# Nanobody variants against an SRPBCC family protein

The target was an SRPBCC family protein from a Candidatus Rokubacteria bacterium.

Target sequence: MPPLSHCVTAECAVPARRAYAFLADGLEVGRWALGSFAASKVGRNLFRGRSLFDGTDVLYRPVGDAARLIVDYHVGTKPQALAPRVMARVVPGEATGRDKGSCLVTLVAWRDASMSEARWERLVACHEVEIRLVQALLAEGKGP

Starting nanobody: EVQLVESGGGLVQAGGSLRLSCVASGITHDINVTAWYRQPPGNERDWVATIVEDIIFYADSVKGRFTVSRDNAKNTLYLQMNSLEPEDTATYYCWDFFSRIWGQGTLVTVSS

Modelled complex:
Amino acid sequence: MPPLSHCVTAECAVPARRAYAFLADGLEVGRWALGSFAASKVGRNLFRGRSLFDGTDVLYRPVGDAARLIVDYHVGTKPQALAPRVMARVVPGEATGRDKGSCLVTLVAWRDASMSEARWERLVACHEVEIRLVQALLAEGKGP
Amino acid sequence: EVQLVESGGGLVQAGGSLRLSCVASGITHDINVTAWYRQPPGNERDWVATIVEDIIFYADSVKGRFTVSRDNAKNTLYLQMNSLEPEDTATYYCWDFFSRIWGQGTLVTVSS
Repeated sequence: MPPLSHCVTAECAVPARRAYAFLADGLEVGRWALGSFAASKVGRNLFRGRSLFDGTDVLYRPVGDAARLIVDYHVGTKPQALAPRVMARVVPGEATGRDKGSCLVTLVAWRDASMSEARWERLVACHEVEIRLVQALLAEGKGP
Repeated sequence: EVQLVESGGGLVQAGGSLRLSCVASGITHDINVTAWYRQPPGNERDWVATIVEDIIFYADSVKGRFTVSRDNAKNTLYLQMNSLEPEDTATYYCWDFFSRIWGQGTLVTVSS
């Protein structure tokens, strides 16, 4: 199959709205996103993180839709040229026959046409760990 | 409480080798994301390598010369540094991503 996208899902033992709030919080992104750690706010809904893999700064804007429980992450190096290459989707537990106090969280990435195979494989490996980080962080503490 | 302790730094001539260790204690998670960073004198901290579970990523400047390995029984991450150059002179730190803890650092000096 051509590697145009990657999806990974985990069940989280928190209500969907709490998982959404955590994922939509630009500072909390730095606690689970390996490409954007050490997050700081640098403008209105604009954040800077540091890549764990090359030490470069990355800018991102989490664009949330609370009604649909979706966060689009616009990512780039310049505020005017951010692109929505990553998404988080939250599904309430009861929507899939699970406990109301739980939810499913899916991370999605779409492969940029210029991305090398090695860079794509790194992103995939990171998302597989990041979903576990999200799950663990939600279970340990209170997010927003 | 998580603690990371680096060791193995020292003075070495260009072309030489050193092996650094990062010993972890107090880890309560099985999510293994750890990185090596270095801070050259008077400069900002630079990324060296990251291990994500069993997959290892290297900075271009050290690829082929540096190797990361892990001994899970000892909770120890290693950085084997070969073909050292004066530009590798720095304090080397390990970083645990989940706990957000840095080690204290170990100084490596490469003389020409």

The site on the target combined hydrophobic loop residues (Leu34, Phe37, Leu52, Phe53), a helical stretch from Gly30 to Trp32, and a helical face from Arg122 to Glu140. Arg31, Arg122 and Arg132 gave it positive charges.

All structures and binding outcomes here were computed from models of the complex, not measured. Numbering is sequential along each chain and follows no antibody scheme. Each variant was made from, and compared with, the best design so far, called the parent.

## 1. N32Y/F97H

N32Y/F97H was predicted to bind more tightly than the starting nanobody. In CDR3, Phe97 had rested against the target's Arg31, Trp32, Leu34, Phe37 and Leu133. His97 stayed against Arg31 and hydrogen-bonded to the backbone of Gly30 and Arg31, which a phenyl ring cannot do. CDR1 position 32 made no steady contact before or after, so histidine seemed the likelier cause, although the edits were not separated. Both were carried forward.

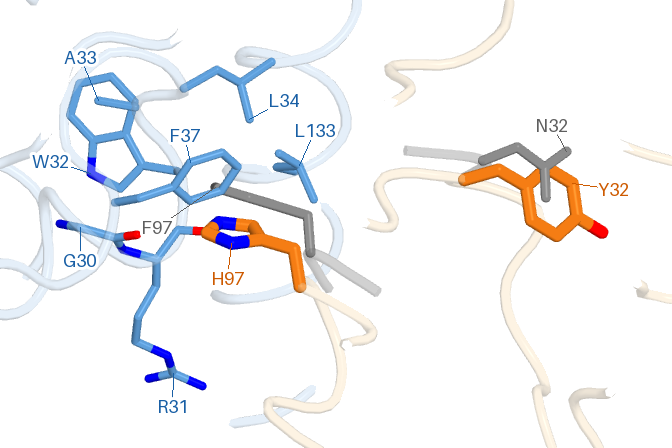
F97H and N32Y, with old side chains gray, new ones orange, and target residues including Gly30, Arg31 and Phe37 blue. Dashes in these pictures mark polar contacts in a single prediction; the discussion ignores those that don't recur across predictions.

## 2. H97E

With H97E, predicted binding was weaker, and the parent stayed. Glu97 touched the target's Leu34 but gave up histidine's hydrogen bonds to the Gly30 and Arg31 backbone. It formed no salt bridge with Arg31 either. A carboxylate cannot donate hydrogen bonds to backbone carbonyls, which may explain the poor fit.

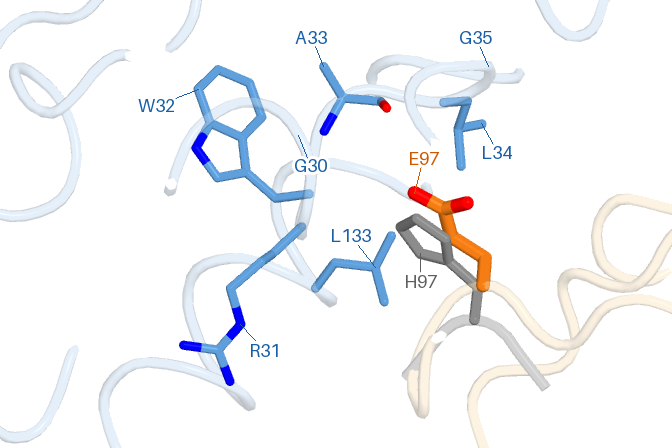
H97E with target residues Gly30 to Gly35 and Leu133.

## 3. E53R

E53R was far less likely to bind, by the model, and was dropped. Glu53 in CDR2 had formed a salt bridge with the target's Arg132, whereas Arg53 put a like charge beside it. The binder's Asp30 also lost its salt bridge and backbone hydrogen bond to Arg132, suggesting that repulsion disturbed the whole polar cluster.

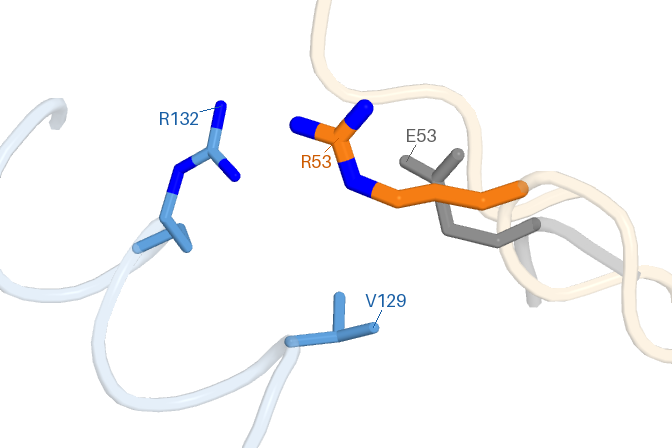
E53R with the target's Val129 and Arg132.

## 4. R100Q

R100Q strengthened predicted binding and was carried forward. In the parent, Arg100 of CDR3 lay against the target's Arg31, bringing positive charges together. Neutral Gln100 only grazed Gly30 and Arg31, so the benefit probably came from relieving repulsion. Elsewhere, the binder's Tyr37 gained contact with target Phe37, and its Phe98 with target Glu140.

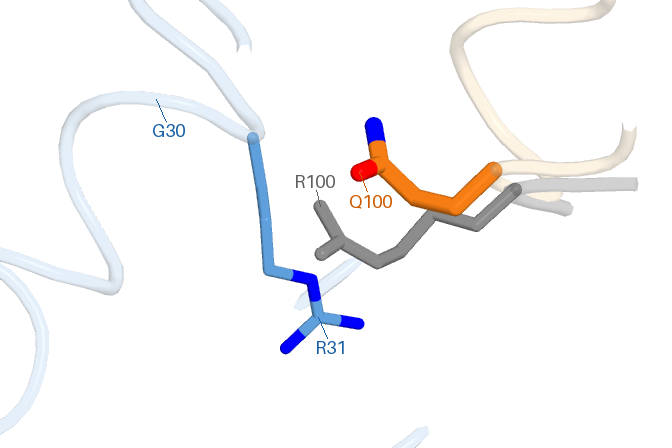
R100Q with the target's Gly30 and Arg31.

## 5. I56A/F98L

I56A/F98L was predicted to bind more weakly and was not kept. CDR2 position 56 retained its hydrogen bond to the target's Arg122, made through the binder's backbone. In CDR3, Leu98 still met target Leu133, Ala136 and Leu137 but no longer reached Glu140. Reduced coverage of the helix was a plausible cause, though Ala56 may also have contributed.

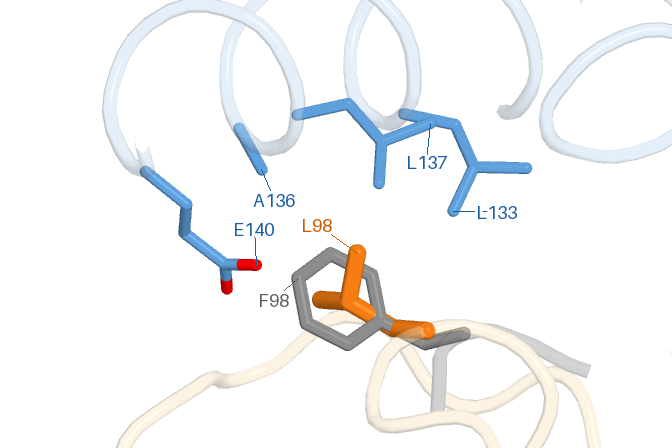
F98L with the target's Leu133, Ala136, Leu137 and Glu140.

## 6. F57W/F98V

Predicted binding was weaker for F57W/F98V, leaving the parent in place. Trp57 in CDR2 kept the target's Phe53 and Arg122 but lost Cys126, while the small Val98 reached only Leu133. The backbone hydrogen bond from binder Ile56 to Arg122 also disappeared. New contacts around target Leu52 and Phe53 apparently did not compensate, and either edit could have been responsible.

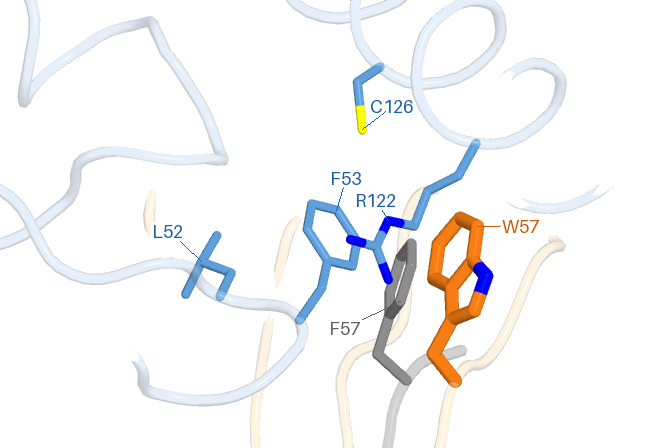
F57W with the target's Leu52, Phe53, Arg122 and Cys126.

## 7. I31F

I31F made predicted binding far weaker and was discarded. In CDR1, Phe31 kept isoleucine's contacts with the target's Arg132 and Leu133 and added Ala136. However, neighboring Asp30 lost its salt bridge and backbone hydrogen bond to Arg132, and binder Ile55 left target Ala125. The bulky ring may have shifted the loop, gaining nonpolar contact at the expense of more valuable polar bonds.

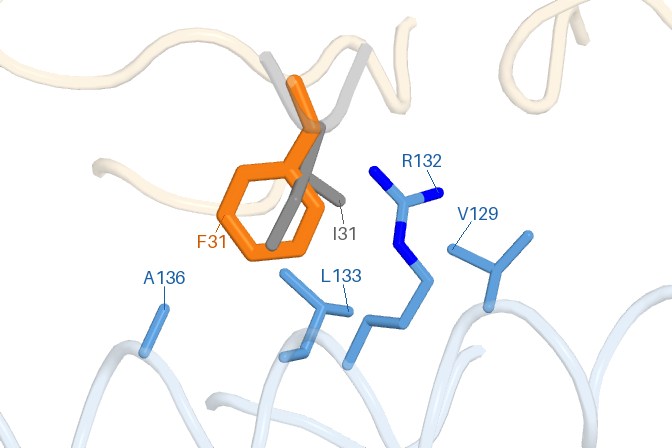
I31F with the target's Val129, Arg132, Leu133 and Ala136.

## 8. F57L/H97I

By the model, F57L/H97I was far less likely to bind, so neither edit was kept. Ile97 touched the target's Leu34, Phe37 and Leu52, as histidine did in this parent, but lost the contact with Arg31 and the hydrogen bonds to the Gly30 and Arg31 backbone. Leu57 lost target Cys126, and binder Ile56 lost its bond to Arg122. Losses in both loops probably added up.

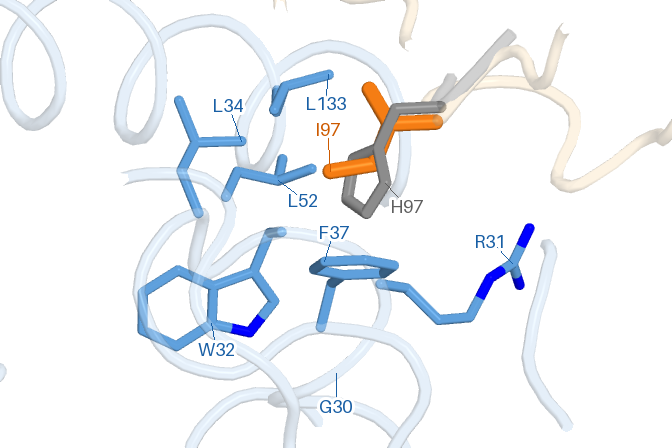
H97I with target residues including Gly30, Arg31, Leu34, Phe37 and Leu52.

## 9. V33T

The V33T variant was predicted to bind more weakly and was set aside. Both residues at this CDR1 position touched the target's Leu34, but threonine replaced a methyl group with a hydroxyl, which is probably costly beside a leucine. Hydrogen bonds also shifted: the binder's Trp47 and Gln100 gained bonds to the target backbone, while its Asp30 and Ile56 lost their backbone bonds to Arg132 and Arg122.

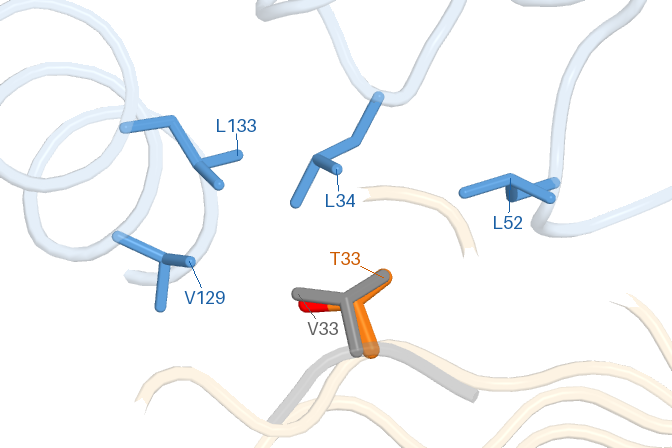
V33T with the target's Leu34, Leu52, Val129 and Leu133.

## 10. T50K/I55R

For T50K/I55R, predicted binding was far weaker, and the parent stood. Lys50 remained against the target's Leu52 but lacked threonine's hydrogen bond to its backbone. Arg55 touched target Ala125, as isoleucine had, while binder Ile56 lost its bond to Arg122 and Phe57 lost Cys126. Long, positive side chains in CDR2 plausibly suited neither the nonpolar surface nor nearby Arg122, but their separate effects were unknown.

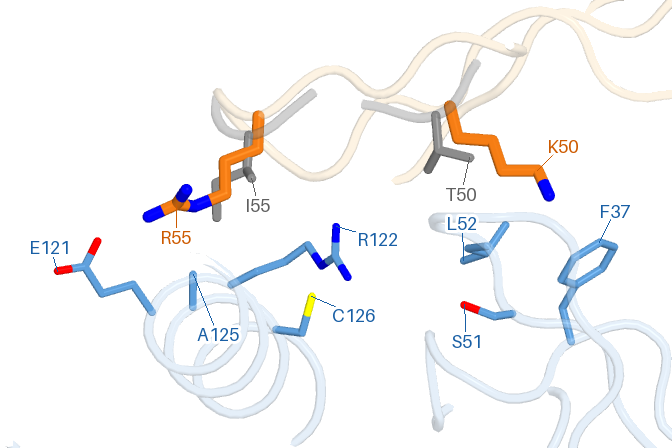
T50K and I55R with target residues including Leu52, Arg122 and Ala125.

## 11. I55W

I55W was less likely to bind, by the model, and was not adopted. Trp55 met the target's Ala125, as Ile55 had, and found no new partner. The binder's Ile56 lost its hydrogen bond to target Arg122, and Phe57 its contact with Cys126, suggesting that the large ring nudged CDR2 away from the helix.

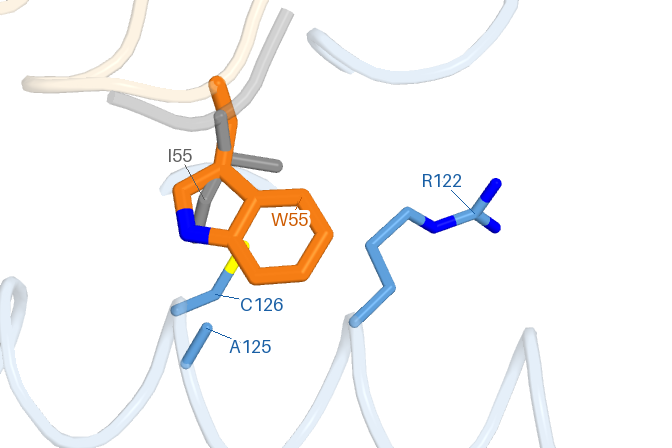
I55W with the target's Arg122, Ala125 and Cys126.

## 12. F57Y/H97F

F57Y/H97F weakened predicted binding, and the parent was retained. Phe97 recovered its original contacts, including the target's Trp32 and Leu133, but gave up the hydrogen bonds to the Gly30 and Arg31 backbone. Tyr57 kept target Phe53 and Arg122 but lost Cys126. The result fitted a preference for histidine at 97, although the accompanying edit prevented a clean test.

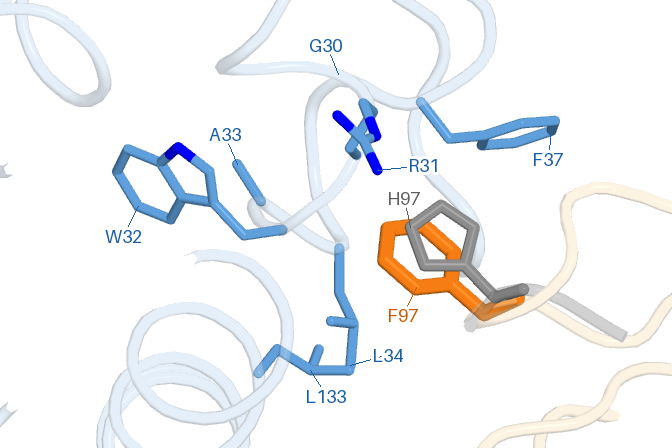
H97F with target residues Gly30 to Leu34, Phe37 and Leu133.

## 13. T34S/I56L

T34S/I56L was predicted to bind more tightly and became the parent. CDR1 position 34 had no steady target contact as either residue, and Leu56 made the same backbone hydrogen bond to target Arg122 as Ile56. The binder's Gln100 settled against target Arg31. These contacts did not readily explain the gain, and neither edit could be credited alone.

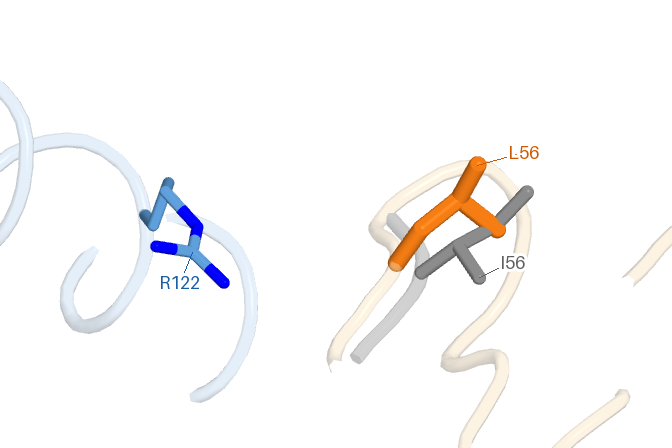
I56L with the target's Arg122.

## 14. I55V

I55V left predicted binding about the same, so Ile55 stayed. In this parent, isoleucine touched the target's Arg122, Ala125 and Cys126. Valine, one carbon smaller, lost only Ala125, which suggested that this contact was dispensable while a branched nonpolar side chain maintained the others.

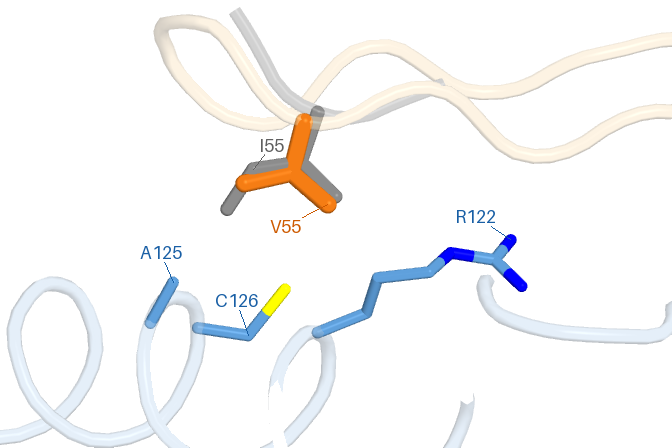
I55V with the target's Arg122, Ala125 and Cys126.

## 15. F57M

With F57M, the nanobody was predicted to bind more weakly, and the edit was dropped. Met57 still touched the target's Phe53 and Arg122 but not Cys126. The binder's Ile55 also lost Cys126, and Leu56 its hydrogen bond to Arg122. Every replacement tried at 57, aromatic or not, lost Cys126, pointing to a fit specific to phenylalanine's shape.

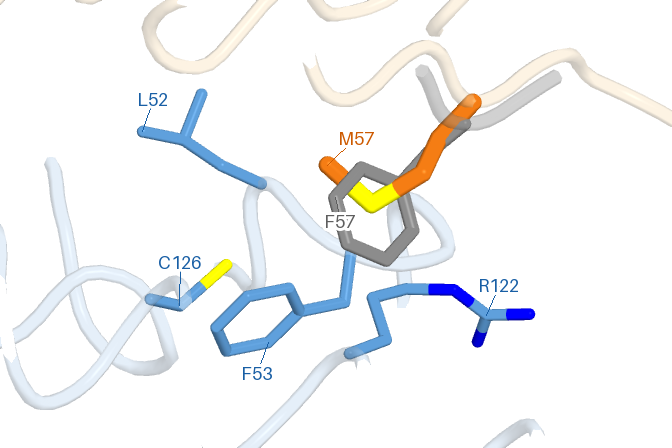
F57M with the target's Leu52, Phe53, Arg122 and Cys126.

## The best design

Variant 13 was the best overall, carrying N32Y/T34S/I56L/F97H/R100Q. Its predicted binding was far stronger than that of the starting nanobody, and its interface was modeled with confidence.

Final sequence: EVQLVESGGGLVQAGGSLRLSCVASGITHDIYVSAWYRQPPGNERDWVATIVEDILFYADSVKGRFTVSRDNAKNTLYLQMNSLEPEDTATYYCWDHFSQIWGQGTLVTVSS

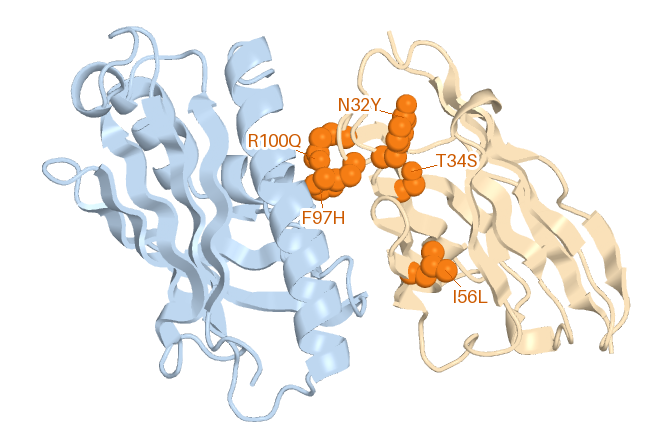
The whole final complex, with the target pale blue, the binder pale orange, and side chains that differ from the start as orange spheres.

## What this target wants from a binder

The predictions favored a nonpolar interface with well-placed polar anchors. Binder Glu53 and Asp30 engaged target Arg132, His97 and Thr50 hydrogen-bonded to the target backbone, and the Leu56 backbone bonded to Arg122. Beside target Arg31, neutral glutamine was preferred to arginine at 100.

For nonpolar contact, they favored compact side chains at binder positions 31 (isoleucine), 33 (valine) and 55 (isoleucine or valine), and phenylalanine at 57. Phenylalanine also appeared to suit 98, although it was only changed alongside other edits. The binder's Tyr37, Trp47, Val52 and Trp95 covered the target's hydrophobic loops but were never varied.

The predictions argued against positive charge near the target's arginines, large rings at 31 or 55, a hydroxyl at 33, and side chains at 97 that gave up histidine's hydrogen bonds.